Interviewer: The target is a PqqD family protein from Nocardiaceae: MQLRSQDLAVSQLDDETVLLDLRKSSYISIKGSGVELVRLLSDNRSETDLVSALVAKFDVGEAQAATDVRQFLDGMRDRGLLDE

The starting antibody Fv, numbered sequentially along each chain, is: VH: QVQLQESGPGLVKPSETLSLTCTVSGGSITGGVLGWGWIRQPPGKGLEWIGSIHFNEITQYNPSLKSRVTISVDTSKNQFSLKMNSMTAADTAVYYCARMGPPDSDEPIYELSLSFDYWGQGTLVTVSS VL: QSALTQPPSVSGAPGQRVAISCTGSSANIGAGNAVHWYQQLPRTAPKLLIYGNDKRPSGVPDRFSGSQSGTSASLVITGLQPEDEADYFCQSWDDSGLEDVFGTGTKVTVL

Structure prediction before any mutation:
């Protein structure tokens, strides 16, 4: 899975990532660990890749990282922001 | 507090190009999660979106106007501009610049539908010989 | 291109309730796109009144409320006051046209 390649713009602002969805003319503001997940999703990644990256970069256990990644990915899917 | 002010000619001849500038004060045009739009209103009539400009100079235009409209930004002057070619009498209107963006929110991850939360006072543009 | 349809005018006495409908389509309000409302006092610029269907910016009295259902939205003014006499416009994004669309506008008259 990766970020949608079409009609989606990305900007980094003060420890936050902003997406512009040109299909919906809406802004999506992402803070916290989601900033790292969006950065990784510039390339094709598995859910396992994302979990491992959060465990490696943040002081969180694997169970918490898996929960955070699933919640983040569900939010992205609900908004049509992923190519899978 | 952010303030917007339109400037440009009040009279344009048919077939000529309109050029308007919006000066932003009390905030940076490049700061935060913000877009900038142009809206017009013919006298006694409703509002029509012309187009918007976002970060990285990404533009969206009203499809019926797209062929003759250009919106641009000058960050060194904290301004954005409207250029509209081939003006006709039907283009006589009050032209507003506006900020697009979220009302203030502390939500950690959220989707924001774009509204026009601050408007300039408007400038009347008359298209006449 | 789609437009959002509003009644041309509504009226009420001071203290009464008025409602303004905003009728869209499956490509805008019916697609789940938020509805925003603007108040335009005579000879002034529009002012954001309601955003995100039902949220009030700071400084907007709680007698103004918005709602959305299906392909339509509604702005309700309770306790109508003389200063509420203005034009009111709804607005939503249209997915099919990739454009912002405004409603046709409603003049509120206070009797």
């Amino acid at each position: 899975m990766q970020l949608r390649s079409q009609d989606l713009a990305v900007s980094q602002l003060d420890d936050e990532t902003v997406l512009l969805d040109l299909r919906k003319s809406s802004y999506i503001s992402i803070k916290g660990s989601g900033v790292e997940l969006v950065r990784l999703l510039s390339d094709n990644r598995s859910e396992t890749d994302l979990v491992s990256a959060l465990v490696a970069k943040f002081d969180v256990g694997e169970a918490q990282a898996a929960t955070d990644v699933r919640q983040f990915l569900d939010g992205m899917r609900d908004r049509g922001l992923l190519d899978e | 507090q952010v303030q917007l002010q339109e400037s440009g000619p009040g009279l344009v001849k048919p077939s000529e190009t309109l050029s308007l500038t919006c000066t932003v004060s009390g905030g940076s045009i490049t700061g935060g999660v913000l877009g900038w739009g142009w809206i017009r209103q013919p006298p006694g009539k409703g509002l029509e979106w012309i187009g918007s400009i976002h970060f990285n100079e990404i533009t969206q235009y009203n499809p019926s106007l797209k062929s003759r409209v250009t919106i641009s930004v000058d960050t060194s002057k904290n301004q954005f501009s409207l250029k509209m070619n081939s003006m006709t009498a039907a283009d006589t209107a009050v032209y507003y610049c506006a900020r697009m963006g979220p009302p203030d929110s502390d939500e950690p991850i959220y989707e924001l539908s774009l509204s026009f939360d601050y408007w300039g006072q408007g400038t009347l543009v008359t298209v006449s010989s | 291109q789609s437009a959002l349809t509003q009644p041309p005018s509504v009226s009420g006495a001071p203290g009464q309730r008025v409602a303004i409908s905003c009728t869209g389509s499956s490509a805008n309000i019916g697609a789940g796109n938020a509805v925003h409302w603007y108040q335009q006092l005579p000879r002034t610029a529009p002012k954001l009144l309601i955003y995100g269907n039902d949220k009030r910016p700071s400084g907007v009295p709680d007698r103004f409320s918005g709602s959305q259902s299906g392909t339509s939205a509604s702005l309700v003014i309770t306790g109508l006051q003389p200063e509420d006499e203005a034009d009111y416009f709804c607005q939503s994004w249209d997915d099919s046209g990739l454009e912002d669309v405004f409603g046709t506008g409603t003049k509120v008259t206070v009797l």

Designer: All structures and outcomes here are computed predictions, with nothing measured in a lab.

Interviewer: With H: and L: marking the antibody's heavy and light chains, and target residues unprefixed, is H:Glu57Gly + H:Pro103Glu a stronger binder than the start?

Designer: Yes, predicted stronger, so it becomes the running best. Neither position, in CDR-H2 and CDR-H3 respectively, steadily touches the target before or after. Elsewhere, H:Phe55 shifts from Ala9, Val10 and Leu20 to Val18, H:Ile109 reaches Gly75, and H:Leu112 settles against Tyr27. Added loop flexibility may allow this.

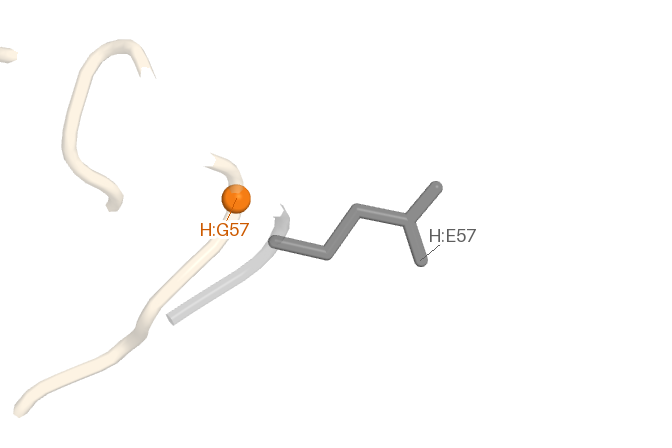
H:Glu57Gly is shown with the old residue gray and the new orange; target residues, blue in close-ups, are too distant to appear. The close-ups each come from a single predicted structure, whose polar contacts are dashed; the description keeps to bonds found in a majority of the models.

Interviewer: How would you tag H:Val33Thr + H:Leu114Tyr: better, worse or tie?

Designer: Worse, by a large predicted margin. In CDR-H1, polar threonine loses valine's hydrophobic contact with Val18 and Tyr27. In CDR-H3, tyrosine trades Tyr27 contact for a hydrogen bond to Ser25. Uncovering Tyr27 may be the cost, and either mutation could be responsible.

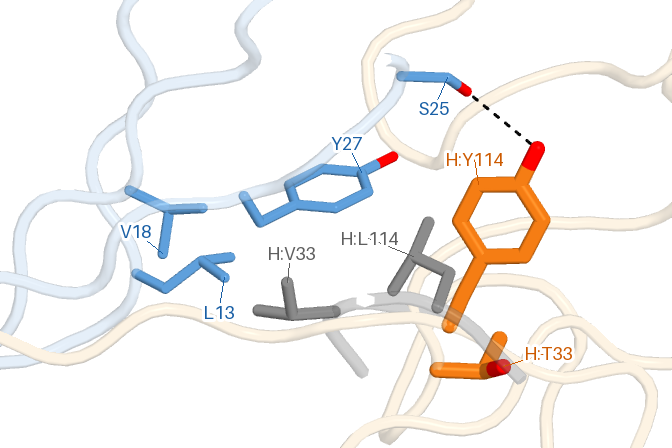
H:Val33Thr + H:Leu114Tyr is shown with Leu13, Val18, Ser25 and Tyr27.

Interviewer: If the running best acquires H:Ser105Lys + H:Leu114Trp, which way does binding move?

Designer: Sharply downward, the prediction says. CDR-H3 position 105 loses its backbone hydrogen bond to Lys31. Tryptophan keeps Tyr27 contact and bonds to Ser25's backbone, but H:Gly35 loses its bond to Tyr27 and H:Ile109 leaves Gly75 and Arg79. The larger side chains may displace the loop.

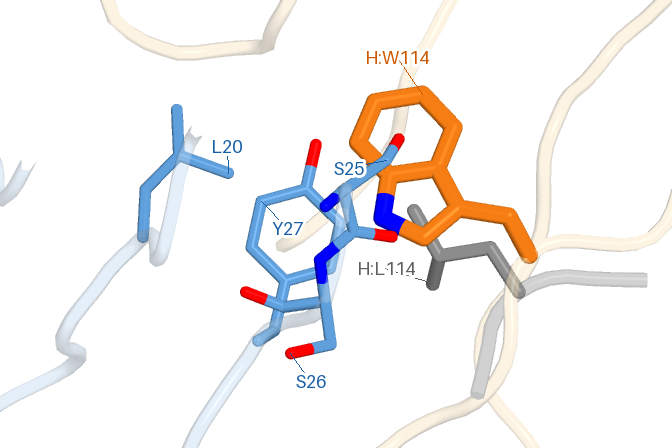
H:Leu114Trp is shown with Leu20, Ser25, Ser26 and Tyr27.

Interviewer: Frankly, is H:Glu111Asp + H:Leu112Phe bad news for binding?

Designer: Yes, predicted binding suffers badly. In CDR-H3, aspartate keeps the Arg79 salt bridge but, being shorter, seems unable to reach Ser26 and Ile28. Phenylalanine retains leucine's Tyr27 contacts and adds Ser29, while H:Leu34 and H:Gly35 lose their backbone bonds to Tyr27. This trial alone cannot separate the mutations.

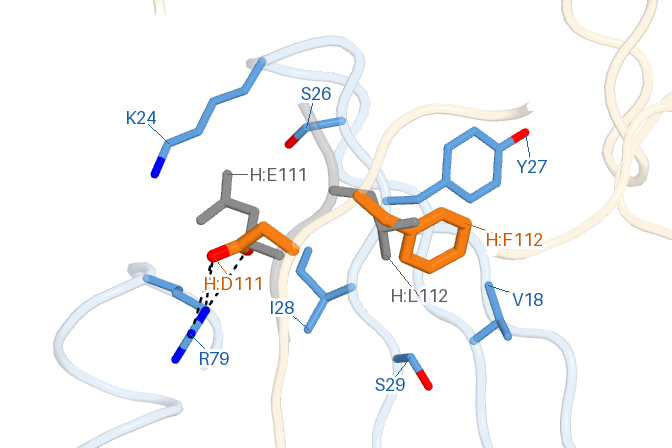
H:Glu111Asp + H:Leu112Phe is shown with Ser26, Tyr27, Ile28, Ser29 and Arg79.

Interviewer: In what direction, if any, does H:Val33Ile + H:Leu112Phe move binding?

Designer: Upward in the prediction, making this the running best. Isoleucine extends valine's hydrophobic contacts to Leu13, and phenylalanine again lies against Tyr27 and Ser29. Since phenylalanine is accommodated here, aspartate is the likelier culprit in the previous trial.

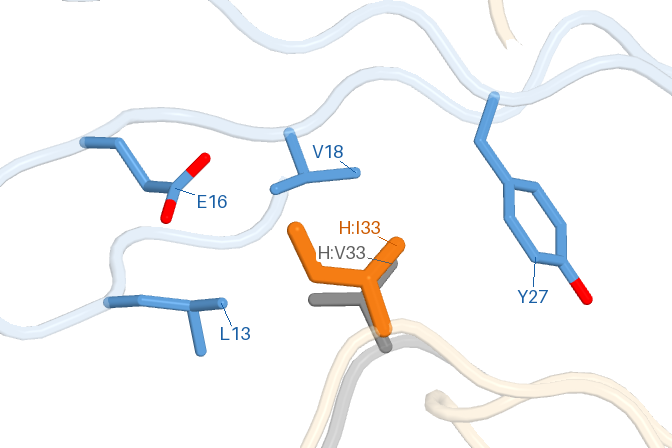
H:Val33Ile is shown with Leu13, Glu16, Val18 and Tyr27.

Interviewer: Is H:Ile33Val + H:Gly101Lys stronger than the running best?

Designer: Yes, predicted stronger, and both carry forward. The restored valine gives up Leu13, while CDR-H3 position 101 has no lasting target contact as either residue. H:Ile58 gains Leu22 and H:Glu111 rests against Arg79, although it also nears the like-charged Asp21 and CDR-H1 loses its backbone bonds to Tyr27. These mixed changes don't clearly explain the gain.

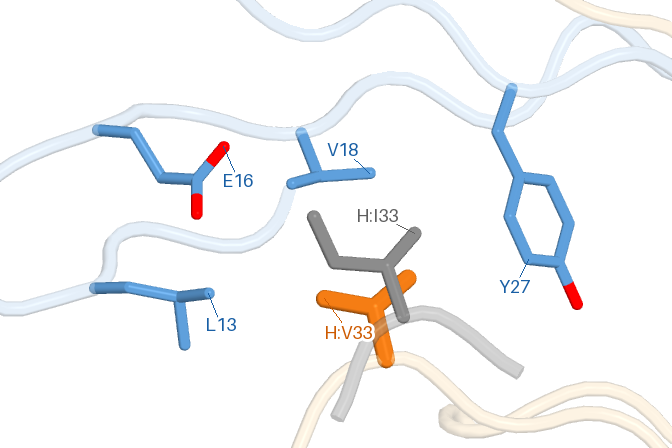
H:Ile33Val is shown with Leu13, Glu16, Val18 and Tyr27.

Interviewer: Better, worse or tie for H:Ser105Leu + H:Tyr110Ile?

Designer: Far worse, as modelled. CDR-H3 position 110 keeps its backbone pairing with Ser29, but leucine loses serine's bond to Lys31, and the neighboring H:Asp104 loses its salt bridge to that lysine. Releasing Lys31 is a plausible cause, though removing the tyrosine may also matter.

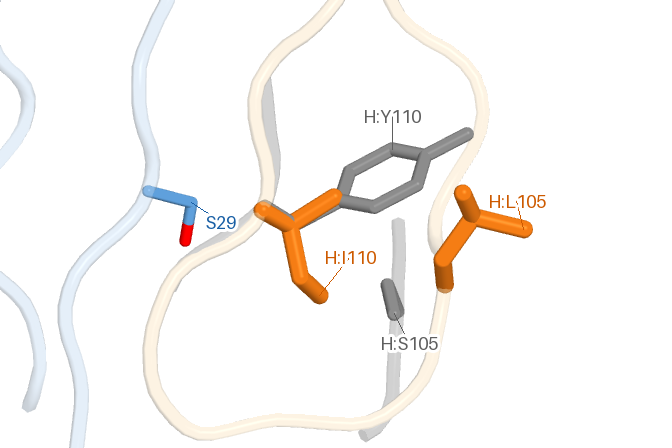
H:Ser105Leu + H:Tyr110Ile is shown with Ser29.

Interviewer: Suppose the running best takes on H:Phe112Tyr + L:Asn33Tyr. Where does binding go?

Designer: Probably nowhere; the prediction is about level, so neither is kept. H:Tyr112 meets Tyr27 as phenylalanine does. In CDR-L1, tyrosine replaces a hydrogen bond to Lys24 with packing. Lys24 switches its salt bridge from L:Asp95 to H:Glu111, which may compensate.

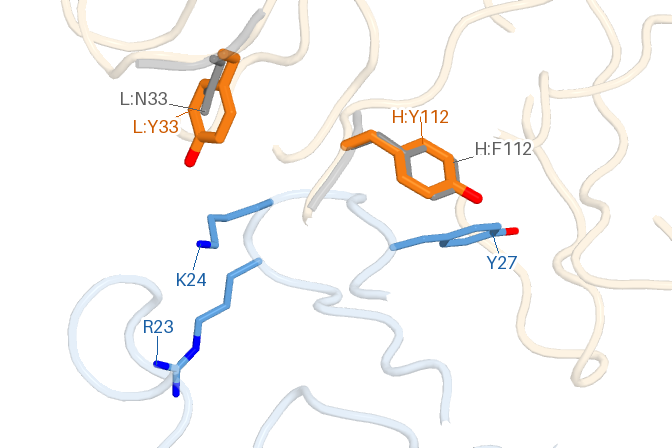
H:Phe112Tyr + L:Asn33Tyr is shown with Arg23, Lys24 and Tyr27.

Interviewer: Is H:Asp104Asn + H:Ser105Leu bad news?

Designer: Yes, computed binding falls steeply. Neutral asparagine cannot keep the Lys31 salt bridge, leucine again loses the backbone bond, and H:Pro108's backbone separates from Lys31 too. That strengthens the case for Lys31 as an anchor for CDR-H3.

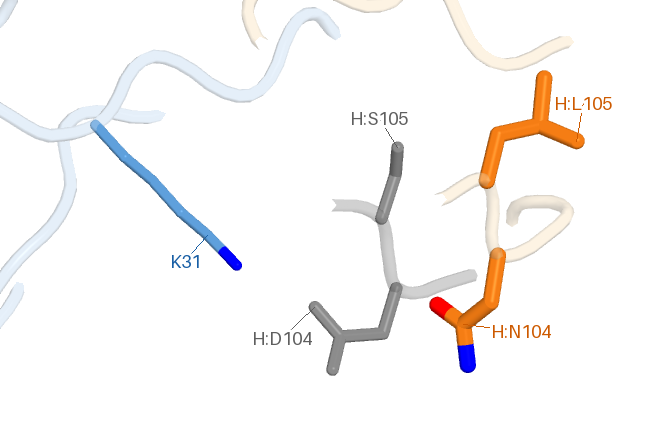
H:Asp104Asn + H:Ser105Leu is shown with Lys31.

Interviewer: Which way, if any, does H:Ile109Asp + L:Ala31Gln shift binding?

Designer: Far downward, by prediction. The CDR-H3 isoleucine sits against Phe72, Gly75, Met76 and Arg79 on a target helix. Aspartate instead contacts Ser29, Ile30 and Arg79, and the loop's bonds to Lys31 disappear. CDR-L1 position 31 only grazes Lys24 either way, so I suspect the charge, which suits that largely hydrophobic patch poorly.

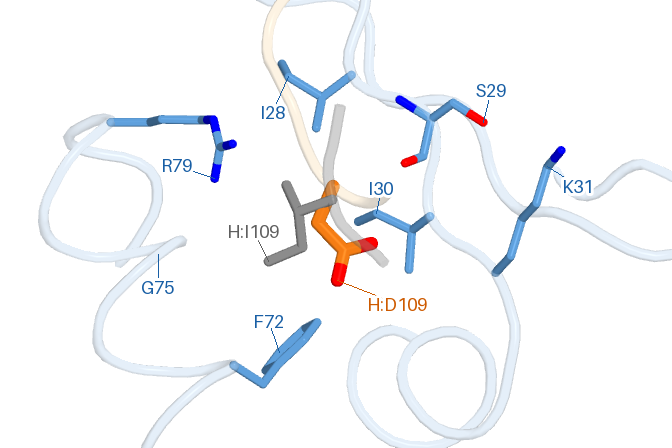
H:Ile109Asp is shown with Ser29, Ile30, Lys31, Phe72, Gly75 and Arg79.

Interviewer: Does H:Ile58Pro + H:Tyr110Asn bind more strongly than the running best?

Designer: No, it is predicted to be much weaker. In CDR-H2, proline keeps Leu20 but loses Leu22. Asparagine preserves the backbone pairing with Ser29, yet the H:Asp104 salt bridge and H:Phe112's packing against Tyr27 both go. Both replacements of H:Tyr110 coincide with losing that bridge, so its ring might support the loop's shape.

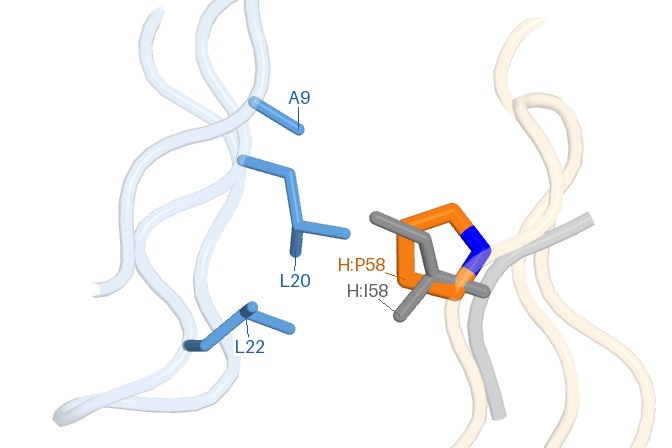
H:Ile58Pro is shown with Ala9, Leu20 and Leu22.

Interviewer: Which tag fits H:Gly35Ala + L:Leu98Met: better, worse or tie?

Designer: A predicted tie, so the running best stands. CDR-H1 position 35 only brushes Tyr27 before and after. In CDR-L3, methionine skims Leu22 and Arg23, where leucine rests against Arg23. H:Leu34 takes over Val18 and Tyr27 from H:Val33, perhaps keeping that surface covered.

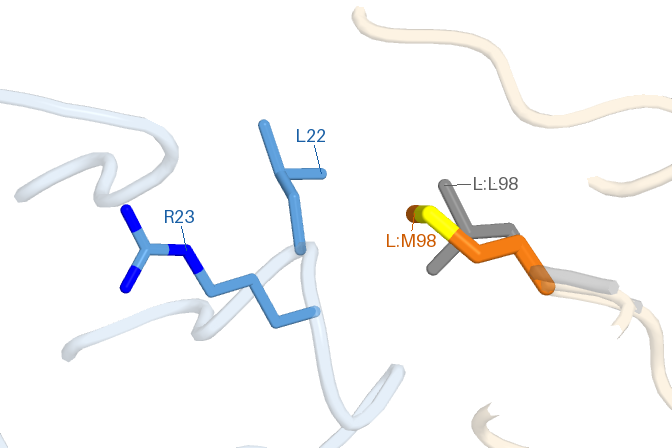
L:Leu98Met is shown with Leu22 and Arg23.

Interviewer: If we add L:Ala31Val + L:Asn33Glu, where does binding head?

Designer: It is expected to stay flat, and neither carries forward. Valine loses alanine's faint touch on Lys24, and glutamate lies against that lysine without asparagine's hydrogen bond. Lys24 again swaps L:Asp95 for H:Glu111, suggesting it accepts alternative partners.

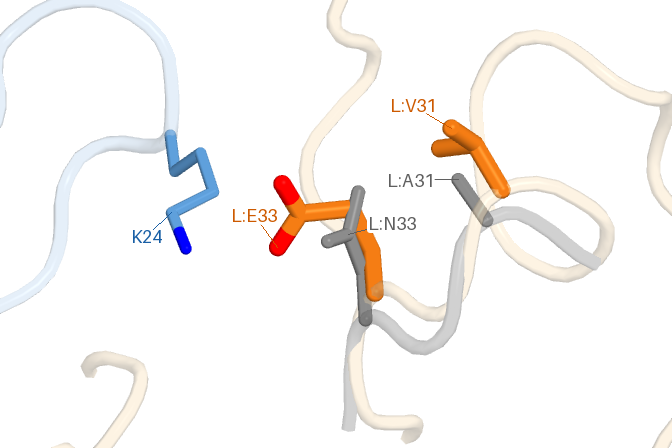
L:Ala31Val + L:Asn33Glu is shown with Lys24.

Interviewer: Honestly, is H:Leu34Ile + H:Ser105Asn bad news?

Designer: No, the prediction is neutral, and the running best is unchanged. Position 34 remains at the fringe of Tyr27, and H:Ile58 slips off Leu22. Unlike lysine or leucine, asparagine at 105 preserves the backbone bond to Lys31, so a small polar residue may be enough there.

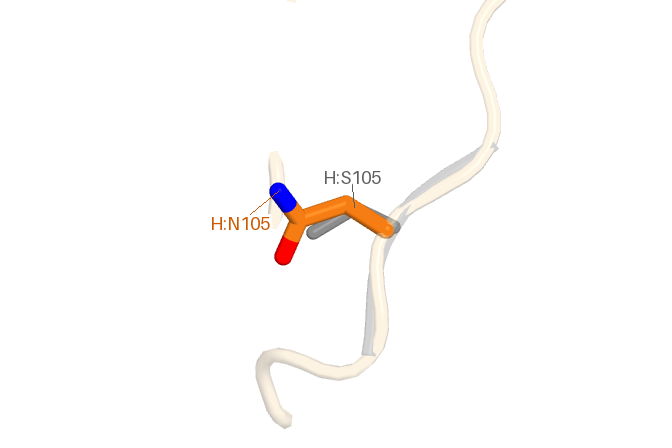
H:Ser105Asn is shown, with no target residue near enough to draw.

Interviewer: In what direction, if any, does H:Ile58Tyr + H:Glu111Asn take binding?

Designer: Steeply downward, as computed. Tyrosine keeps Leu20 and Leu22 and adds Ala9. Asparagine hydrogen-bonds to Ser26 and Arg79 but lacks glutamate's salt bridge and Ile28 contact. Those losses look the likelier cause, although the tyrosine is not tested alone.

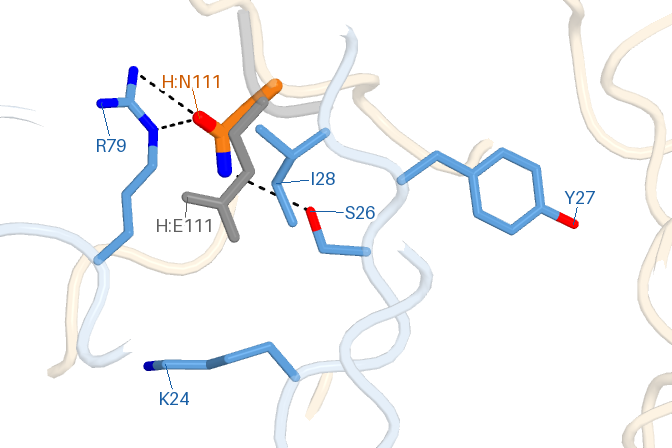
H:Glu111Asn is shown with Lys24, Ser26, Ile28 and Arg79.

Interviewer: Is H:Glu111Trp + H:Leu114Ile a stronger binder than the running best?

Designer: No, predicted weaker. Tryptophan lies against Ile28, Gly75 and Arg79, sacrificing the salt bridge and the Ser26 hydrogen bond. Isoleucine keeps Tyr27 and adds Ser25. The drop is smaller than in the trials with aspartate or asparagine at 111, possibly because Ile28 stays covered.

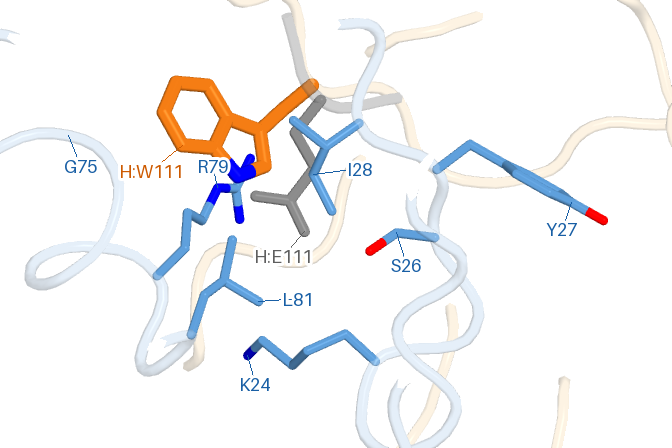
H:Glu111Trp is shown with Ser26, Ile28, Gly75 and Arg79.

Interviewer: Which design comes out best overall?

Designer: The one carrying H:Glu57Gly + H:Gly101Lys + H:Pro103Glu + H:Leu112Phe, with a confidently modelled interface and far better predicted binding than the start: VH: QVQLQESGPGLVKPSETLSLTCTVSGGSITGGVLGWGWIRQPPGKGLEWIGSIHFNGITQYNPSLKSRVTISVDTSKNQFSLKMNSMTAADTAVYYCARMKPEDSDEPIYEFSLSFDYWGQGTLVTVSS VL: QSALTQPPSVSGAPGQRVAISCTGSSANIGAGNAVHWYQQLPRTAPKLLIYGNDKRPSGVPDRFSGSQSGTSASLVITGLQPEDEADYFCQSWDDSGLEDVFGTGTKVTVL

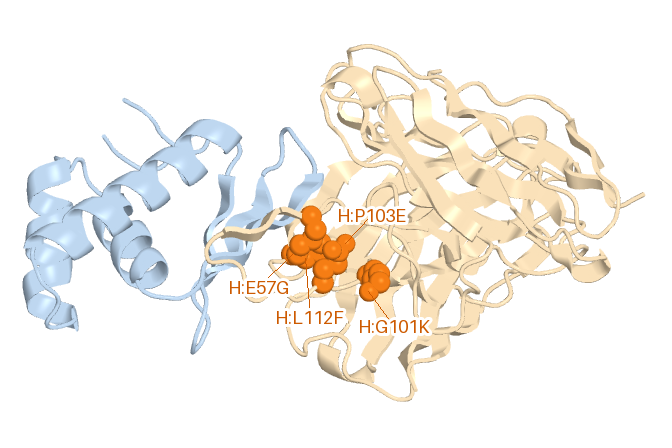
The final complex is shown with the target pale blue, the binder pale orange and side chains differing from the start as orange spheres.

Interviewer: What does this target want from a binder?

Designer: The predictions favor a CDR-H3 whose backbone pairs with Tyr27, Ser29 and Lys31, through H:Phe112, H:Tyr110 and H:Pro108. Around that pairing, they favor acidic H:Asp104 and a small polar residue at H:105 for Lys31, hydrophobic H:Ile109 against the helix, and H:Glu111, with the charge for Arg79 and the length for Ser26 and Ile28.

They also favor nonpolar or aromatic cover for Val18, Leu20, Leu22 and Tyr27, supplied by H:Val33, H:His54, H:Phe55, H:Ile58, H:Phe112 and H:Leu114. H:Gln60 and L:Trp93 add hydrogen bonds to the Leu22 and Arg23 backbone but are never varied. The light-chain mutations near Arg23 and Lys24 mostly accompany ties, whereas mutations without direct contact, at H:57, H:101 and H:103, accompany gains.

The predictions argue against charge at H:109, shortening or neutralizing H:Glu111, large aromatics at H:114, replacing H:Tyr110, and loosening the hold on Lys31. Because every trial pairs its mutations, each single-position preference remains an inference.